Mutating a nanobody against a cupin domain

Our target is a cupin type-2 domain-containing protein from Hyphomonadaceae: MTTILQSEVFMNSPVEEATDLGGGIRRTLLGYDDKILMAKVWFEAEAVGAVHTHPHSQVTYVVSGQFAAEVGGQTQLLGEGGCFFVPSMAPHGVVCVEPGILIDVFSPAREDFLAVEE

We start from this nanobody, with both chains numbered sequentially: DVQLVESGGGVVQPGGSLRLSCVASGYTSGLKVMGWYRQAPGKEREKVAHIIGPDIPLYADSAKGRFTISRDESKNTVYLQMNSLRPEDTAAYYCRAIATRGNEKYWGQGTLVTVSS

The two are predicted to dock like this:
Amino acid sequence: MTTILQSEVFMNSPVEEATDLGGGIRRTLLGYDDKILMAKVWFEAEAVGAVHTHPHSQVTYVVSGQFAAEVGGQTQLLGEGGCFFVPSMAPHGVVCVEPGILIDVFSPAREDFLAVEE
Amino acid sequence: DVQLVESGGGVVQPGGSLRLSCVASGYTSGLKVMGWYRQAPGKEREKVAHIIGPDIPLYADSAKGRFTISRDESKNTVYLQMNSLRPEDTAAYYCRAIATRGNEKYWGQGTLVTVSS
């Protein structure tokens, strides 16, 4: 059982403290409460965010790099300043073509990102 | 599992042209990014070009204006048309494929391109 808490209102998020998700992907949580969550995600070249679904609405902003983004079966190449929107339950995934950083925002908060293991 | 087989390499003079092919076999659905890398003797393997989906190309600076990548999904084949070849293009050329259904990434065995007079 996990209780969603509120983040600090100001934060600094160095990559050295990010969680290693494997496969060339690291993630840290930025601001959140139960209604919204922002995450910063670092990708190495060729790292894959596998296609999946979730009920949360998502917007993603490309801070840097080049990403092949797939939403609902449609694919676009997105670079710095590119964005995509994921409606609830839409299948989506990414392939990192040039190393970079994504900002993901979810509403409501991804409670699974806030769960404490053990 | 996916196998990638390259062909079309050979020896050409400077200024010449070659067309490389890479045929994918096996579970090829979901190969969203395909492309070409090359490795010259004593150098690191480097990106040449990628194609995203059926028709969105992305080129390394060394390839822009001279090379064209294309894909025929009905034949599970990716092509690299190389024009205006230079001696520094001499390398082994490797096909690369990446699926989005997991962490599935594949290399071909390579085809040799030699540009010399």
């Amino acid at each position: 059982m996990t209780t969603i808490l509120q983040s600090e209102v100001f934060m600094n998020s160095p990559v050295e403290e990010a969680t290693d998700l494997g496969g060339g992907i690291r993630r840290t949580l930025l601001g959140y409460d139960d209604k919204i969550l922002m995450a910063k995600v670092w990708f190495e070249a060729e790292a894959v965010g596998a296609v999946h679904t979730h009920p949360h609405s998502q917007v993603t902003y490309v801070v840097s790099g080049q990403f092949a983004a797939e939403v609902g079966g449609q694919t676009q190449l997105l670079g710095e300043g590119g964005c995509f929107f994921v409606p609830s339950m839409a299948p989506h995934g990414v392939v990192c073509v040039e190393p970079g950083i994504l900002i993901d925002v979810f509403s409501p908060a991804r409670e699974d990102f806030l769960a404490v293991e053990e | 599992d996916v196998q990638l087989v390259e062909s079309g390499g050979g020896v050409v003079q400077p200024g010449g042209s070659l067309r490389l092919s890479c045929v994918a076999s096996g579970y090829t659905s979901g190969l969203k990014v395909m492309g070409w890398y090359r490795q010259a003797p004593g150098k690191e393997r480097e990106k040449v070009a990628h194609i995203i989906g059926p028709d969105i190309p992305l080129y390394a600076d060394s390839a822009k204006g001279r090379f064209t990548i294309s894909r025929d999904e009905s034949k599970n084949t990716v092509y690299l048309q190389m024009n205006s070849l230079r001696p520094e293009d001499t390398a082994a050329y490797y096909c690369r494929a990446i699926a989005t259904r997991g962490n599935e990434k594949y290399w071909g065995q390579g085809t040799l391109v030699t540009v010399s007079s």

All structures here are computed, and every effect comes from comparing predicted interfaces rather than from measurement.

We begin with Asn103Ser, in the binder's CDR3, which is predicted to leave the stability of the complex about unchanged. Asn103 only grazes the target's Gly23 and Val48, and serine grazes Val48 alone, so there seems little to lose. The starting sequence remains our working design, the one each trial builds on and is compared with.

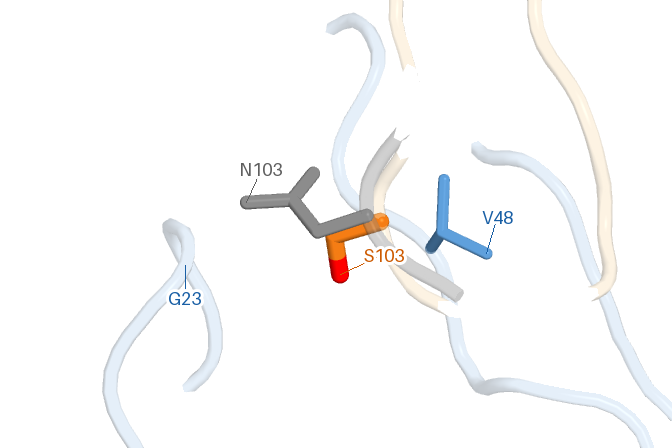
Asn103Ser near target Gly23 and Val48, with the old side chain gray, the new one orange and target residues blue. Each close-up shows one of several predicted models, with close polar atoms joined by dashes; a bond that most other predictions lack is treated as absent in the text.

Next is Ile56Tyr, in CDR2, and it is predicted to destabilize the complex severely. Ile56 rests against the target's Leu77, a natural pairing of aliphatic side chains. With tyrosine, the binder has no reliable placement. Perhaps the large ring does not fit there. We keep isoleucine.

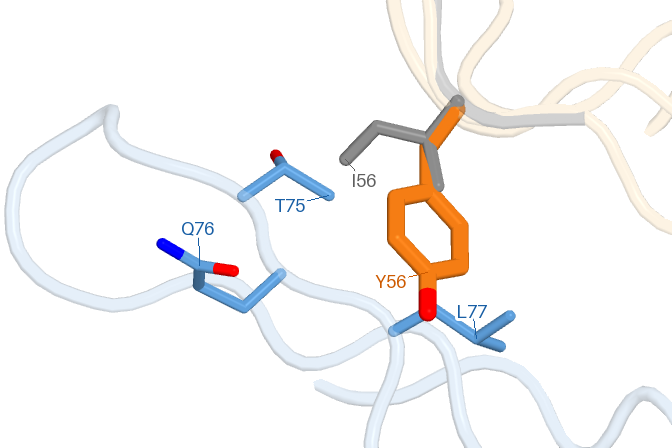
Ile56Tyr, laid onto the earlier pose, with target Thr75, Gln76 and Leu77.

Trial 3, Ile98Thr/Thr100Ser in CDR3, is expected to bind about as well as the working design. Position 98 trades the target's Glu46 and Val95 for Val48, while position 100 loses its hydrogen bonds to target Val51 and Glu70. The binder shifts, and its framework Lys47 lets go of target Val97 and Glu98, but its Lys32 and Ile52 find new packing on Val95. Gains and losses apparently cancel, and the pair is not kept.

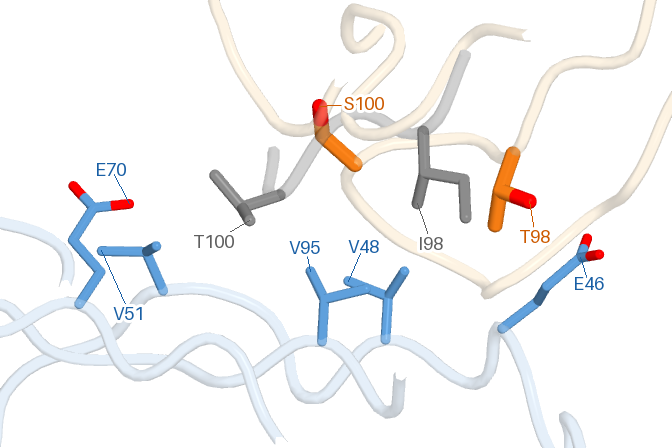
Ile98Thr/Thr100Ser with target Glu46, Val48, Val51, Glu70 and Val95.

With Ile56Leu/Ala99Ile, we expect a weaker binder. Leucine changes the branching of the side chain that meets target Leu77, and isoleucine adds bulk in CDR3 where alanine just brushed target Val48. No dependable pose emerges, so we cannot tell which matters, and we keep neither.

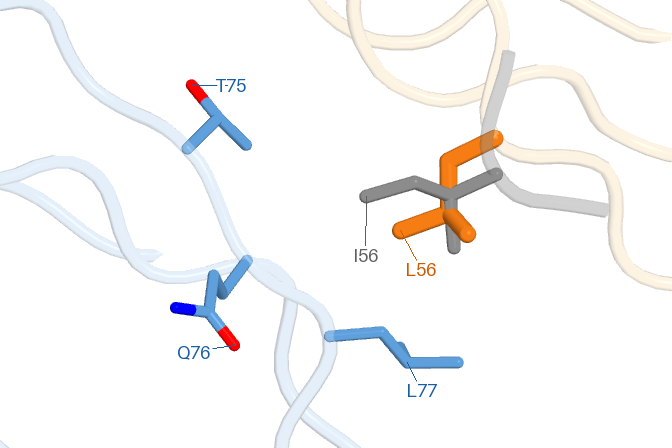
Ile56Leu with target Thr75, Gln76 and Leu77.

Trial 5 combines Ile52Leu/Lys105Asn, for a large predicted destabilization. Ile52, in CDR2, packs against the target's Ala68 and Leu77. Lys105, in CDR3, lies along target Glu46 and hydrogen-bonds to its backbone, a reach that asparagine may lack. The variant cannot be placed with confidence, and we set it aside.

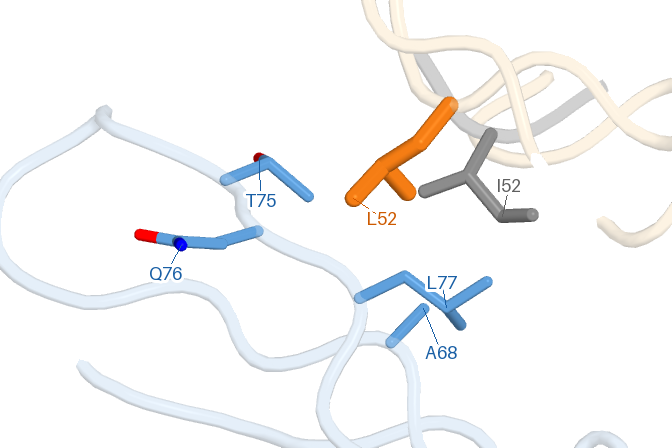
Ile52Leu with target Ala68, Thr75, Gln76 and Leu77.

Now take Lys32Asn/Ile56Leu/Ile98Val/Thr100Asn, which is expected to be a much weaker binder. It removes the charge behind the salt bridge from Lys32, in CDR1, to target Glu70. It also replaces the threonine that bonds to that glutamate and reshapes the side chains on target Leu77 and Val95. Without a trustworthy pose we cannot divide the blame, and the working design stands.

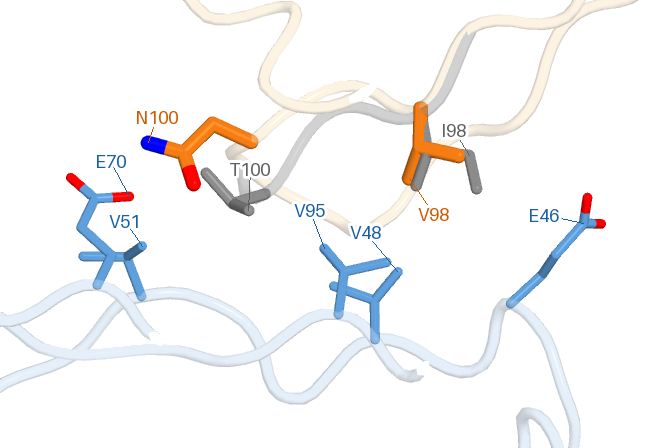
Ile98Val/Thr100Asn, laid onto the earlier pose, with target Glu46, Val48, Val51, Glu70 and Val95.

Trial 7 is Thr100Glu alone, and it is predicted to stabilize the complex. Threonine hydrogen-bonded to the target's Glu70 and, backbone to backbone, to Val51. Glutamate gives up Glu70, still bonds to the Val51 backbone, and packs against Ala50 and Val51, plausibly thanks to its greater length. The pose shifts too: the binder's Lys32 and Ile52 gain target Val95 and its Ile56 gains Thr75, while its Ile98 leaves Val95 and its Lys47 loses Val97 and Glu98. This becomes the working design.

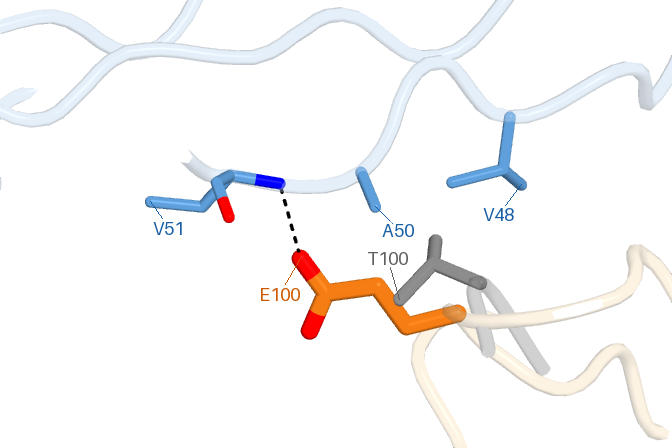
Thr100Glu, with the old binder laid onto the new pose, beside target Val48, Ala50 and Val51.

From there, Val33Thr/Leu58Gln/Ile98Phe/Asn103Ser is predicted to destabilize the complex greatly. Val33, in CDR1, sits on target Val95, and Leu58, in CDR2, covers target Leu77 and Val97. Both become polar, which should suit that hydrophobic surface poorly, while a bulky ring replaces the isoleucine on target Glu46 and position 103, now against target Gly23, shrinks. No convincing pose confirms any one cause, and we drop the set.

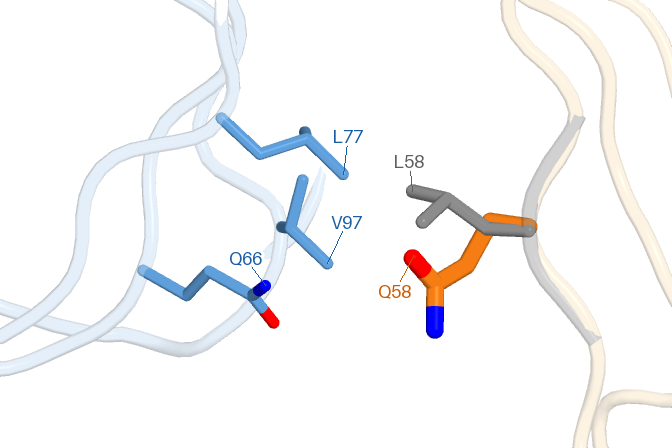
Leu58Gln, laid onto the earlier pose, with target Gln66, Leu77 and Val97.

In trial 9, Ile52Val/Gly102Asn gives what we expect to be a weaker binder. Valine still packs on the target's Ala68 and Val95, and CDR3 position 102 has no lasting contact before or after. Elsewhere, the binder's Lys47 regains the target's Val97 backbone, while its Arg101 loses Ala50 and Val51. That loss may matter, but the contacts at the mutated positions do not explain the result. Neither mutation stays.

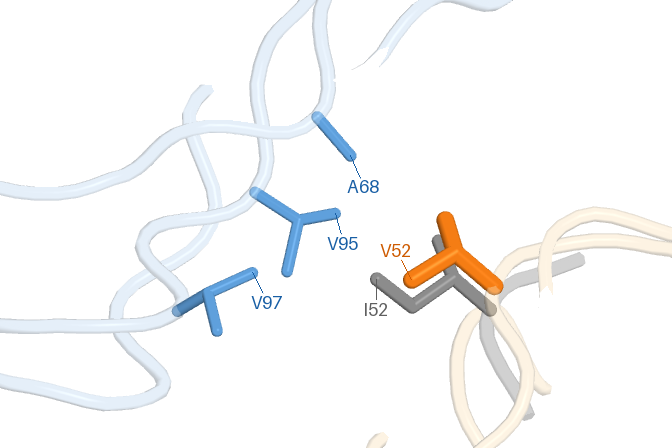
Ile52Val with target Ala68, Val95 and Val97.

Then comes Ile52Val/Ile98Pro, predicted to be strongly destabilizing. Along with the smaller side chain over target Ala68 and Val95, proline replaces the isoleucine on target Glu46. Proline restricts the backbone and cannot donate a hydrogen bond, so it may distort CDR3, though there is no credible pose in which to check. We discard the pair.

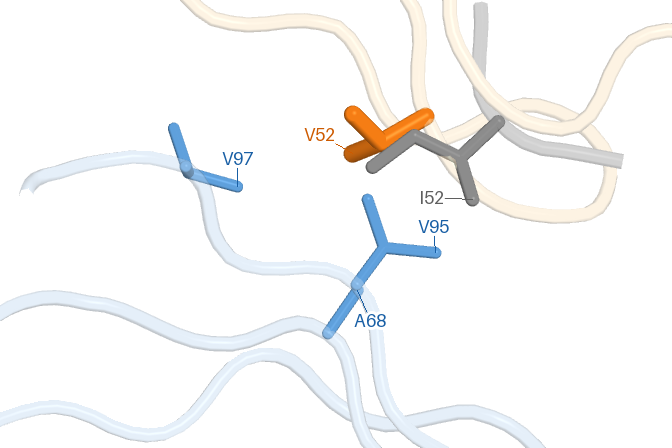
Ile52Val in this pairing, with target Ala68, Val95 and Val97.

Trial 11 brings Gly53Leu/Pro54Gly/Pro57Leu/Arg101Asp, and the variant is expected to be a stronger binder. Gly53 made no persistent contact, whereas Leu53 nestles against the target's Ala68, Ala69, Glu70, Thr75 and Val95. Positions 54 and 57 stay off the target, although removing their prolines may let CDR2 adjust. Position 101 loses target Ala50 and Val51, and the binder's Lys32 and Asn103 lose some packing. Meanwhile, its Asp55 bonds to target Thr75 and its Lys47 recovers Val97 and Glu98. Leucine filling unused space is a likely explanation, but it is not tested alone. All four mutations enter the working design.

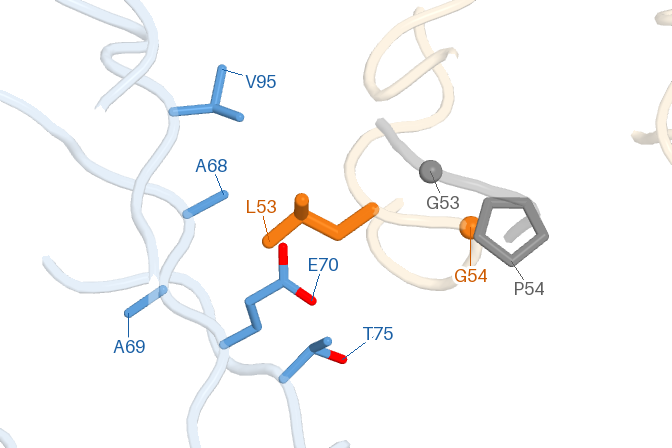
Gly53Leu/Pro54Gly with target Ala68, Ala69, Glu70, Thr75 and Val95.

On that background, Asp55Thr/Gly102Asn is predicted to stabilize the complex. Threonine preserves the hydrogen bond to target Thr75 without a charge. Where glycine only skimmed target Val48, Asn102 hydrogen-bonds to the backbone of Gly23 and Val48 and packs against both and Ala47. The binder's Ile52 also reaches target Val97. An amide suits exposed backbone, yet this same asparagine found no partner in trial 9, so its value seems to depend on its surroundings. We carry both mutations forward.

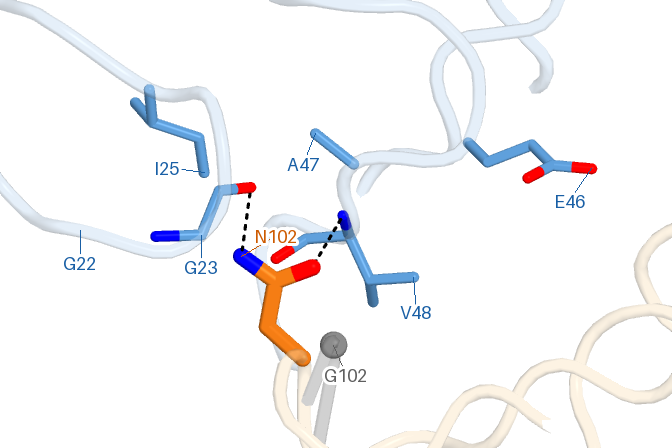
Gly102Asn with target Gly22, Gly23, Ile25, Glu46, Ala47 and Val48.

For Glu100Ser/Asn102Met, the prediction is a weaker binder. Serine removes a negative charge that sits close to target Glu70, but it also forfeits the packing on Ala50 and Val51 and the bond to the Val51 backbone. Methionine packs on target Gly23 and Ile25 without asparagine's hydrogen bonds, and the binder's Ile52 slips off Val97. The lost contacts seem to outweigh any relief of repulsion, so we keep the working design.

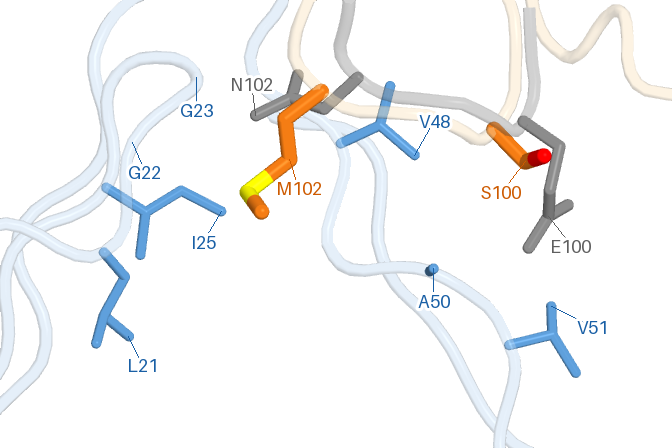
Glu100Ser/Asn102Met with target Gly23, Ile25, Val48, Ala50 and Val51.

Trial 14, Leu53Ser/Ile56Val/Leu58Tyr/Arg96Ala, is predicted to destabilize the complex severely. It shrinks the side chains at 53 and 56, which between them cover the target's Ala68, Val95 and Leu77, and enlarges the one on Leu77 and Val97. It also removes the salt bridge from Arg96, in CDR3, to target Glu46. Any of these could explain why the binder has no reliable placement, and none is kept.

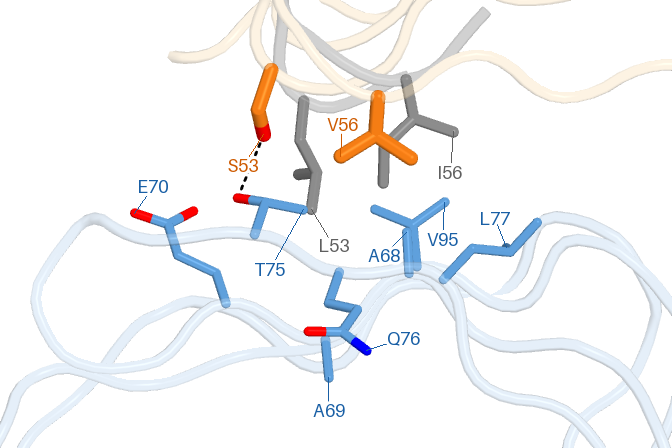
Leu53Ser/Ile56Val with target Ala68, Glu70, Thr75, Leu77 and Val95.

We turn to Glu100Pro/Asn102Asp, expected to bind more weakly. Proline merely brushes the target's Val48 and Ala50, and the bond to Val51 is gone. Aspartate makes no stable contact, perhaps because its carboxylate cannot donate hydrogen bonds as the amide can. The binder's Asn103 steps in at target Gly23 and Val48, apparently not enough, and its Ile52 loses Val97. We leave this pair behind.

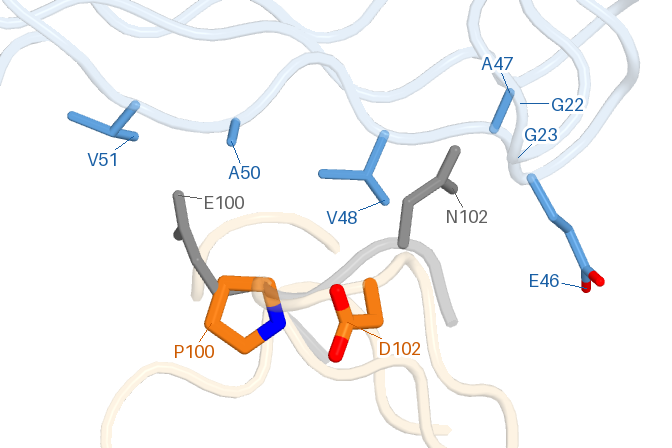
Glu100Pro/Asn102Asp with target Gly23, Ala47, Val48, Ala50 and Val51.

Trial 16 tests Ile52Glu by itself, and the complex is predicted to be destabilized. Isoleucine spans the target's Ala68, Val95 and Val97, while glutamate touches only Val97, as we might expect of a charge on a nonpolar patch. The binder's Val33 and Ile56 gain some packing, but its Glu100 comes away from target Ala50 and Val51. So a change in CDR2 can be felt in CDR3. Isoleucine stays.

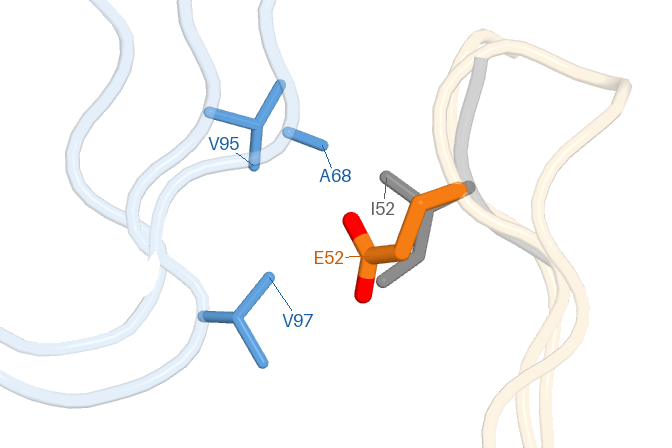
Ile52Glu with target Ala68, Val95 and Val97.

With Ile98Val/Glu100Ser, the expected result is a weaker binder. Valine still rests on target Glu46, but serine again lacks glutamate's hold on Ala50 and Val51. The binder's Asn102 yields target Gly23 to Asn103, and its Ile52 loses Val97. The recurring pattern suggests that Glu100 helps seat the loop, and the working design is unchanged.

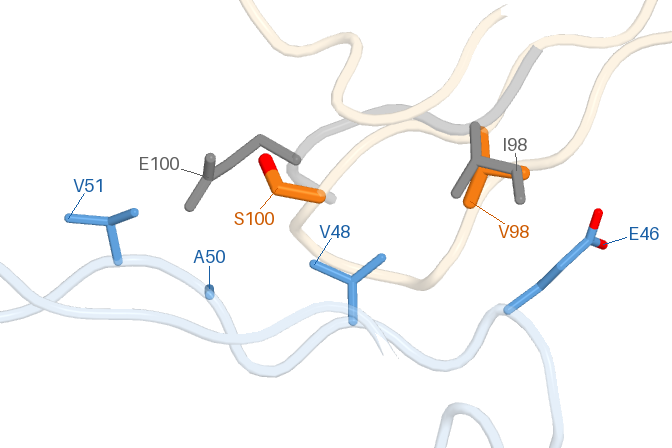
Ile98Val/Glu100Ser with target Glu46, Val48, Ala50 and Val51.

Trial 18 is Leu53Asn/Arg96His, and we expect a far weaker binder. Asn53 exchanges leucine's broad packing for hydrogen bonds to the target's Glu70 and Thr75. His96 packs against and hydrogen-bonds to target Glu46, but the salt bridge is gone. The binder's Ile52, Thr55 and Ile56 lose target Val97, Thr75 and Ala68, respectively, though its Asn103 gains Gly23 and Val48. New hydrogen bonds seem a poor substitute for burial and charge pairing here, and we keep neither mutation.

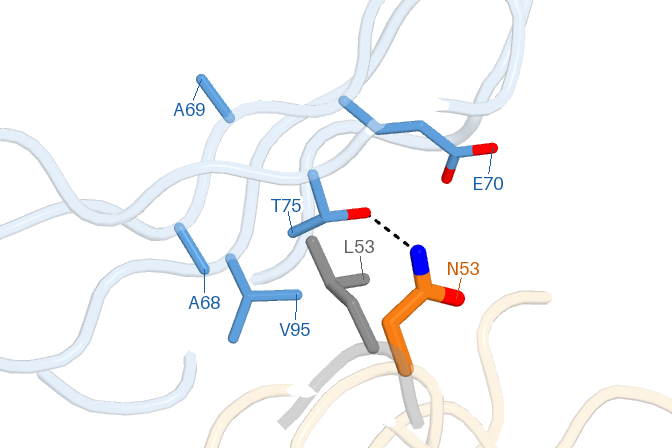
Leu53Asn with target Ala68, Ala69, Glu70, Thr75 and Val95.

Ile56His/Leu58Arg/Arg96His/Glu100Gln is predicted to destabilize the complex sharply. It puts polar and charged groups where aliphatic side chains cover the target's Leu77 and Val97, replaces the arginine paired with Glu46, and neutralizes the side chain on Val51. The pose is too uncertain to separate these effects, and the working design stands.

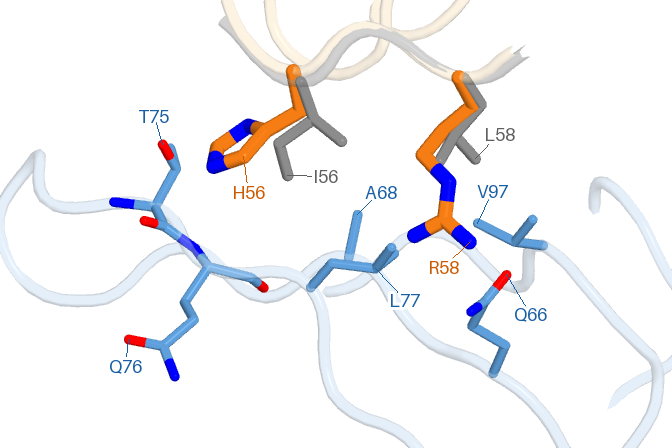
Ile56His/Leu58Arg, laid onto the earlier pose, with target Gln66, Ala68, Thr75, Gln76, Leu77 and Val97.

The best design overall is therefore the one from trial 12, carrying Gly53Leu/Pro54Gly/Asp55Thr/Pro57Leu/Thr100Glu/Arg101Asp/Gly102Asn. Its interface is modelled with confidence, and it is expected to be a much stronger binder than the starting nanobody.

Here is its sequence: DVQLVESGGGVVQPGGSLRLSCVASGYTSGLKVMGWYRQAPGKEREKVAHIILGTILLYADSAKGRFTISRDESKNTVYLQMNSLRPEDTAAYYCRAIAEDNNEKYWGQGTLVTVSS

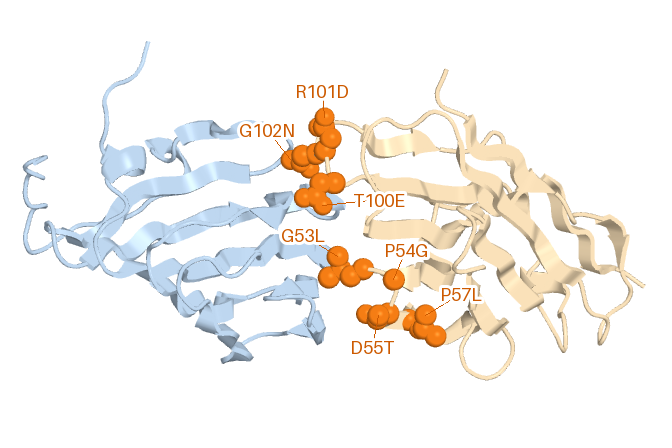
The whole final complex, with the target pale blue, the binder pale orange and side chains that differ from the start as orange spheres.

So what does this target want? The predictions favor aliphatic side chains at binder positions 52, 53, 56 and 58, covering the target's Ala68, Leu77, Val95 and Val97, with Thr55 bonding to Thr75 alongside. Around that patch, they favor positive partners for the target's glutamates: binder Lys32 for Glu70, Lys47 for Glu98 and Arg96 for Glu46, which the binder's Tyr37, Ile98 and Lys105 also contact. In CDR3, they favor side chains that combine packing with bonds to the target's backbone, namely Glu100 at Val51, despite the nearby Glu70, and Asn102 at Gly23 and Val48.

The predictions argue most directly against tyrosine at binder position 56 and glutamate at 52. Less certainly, since the mutations came in groups, they argue against polar residues at 53 and 58, losing Arg96, shortening Glu100, and proline at 98 or 100. Even conservative swaps at 52 and 56 appear only in variants predicted to be weaker, so shape probably matters on this surface as well as hydrophobicity.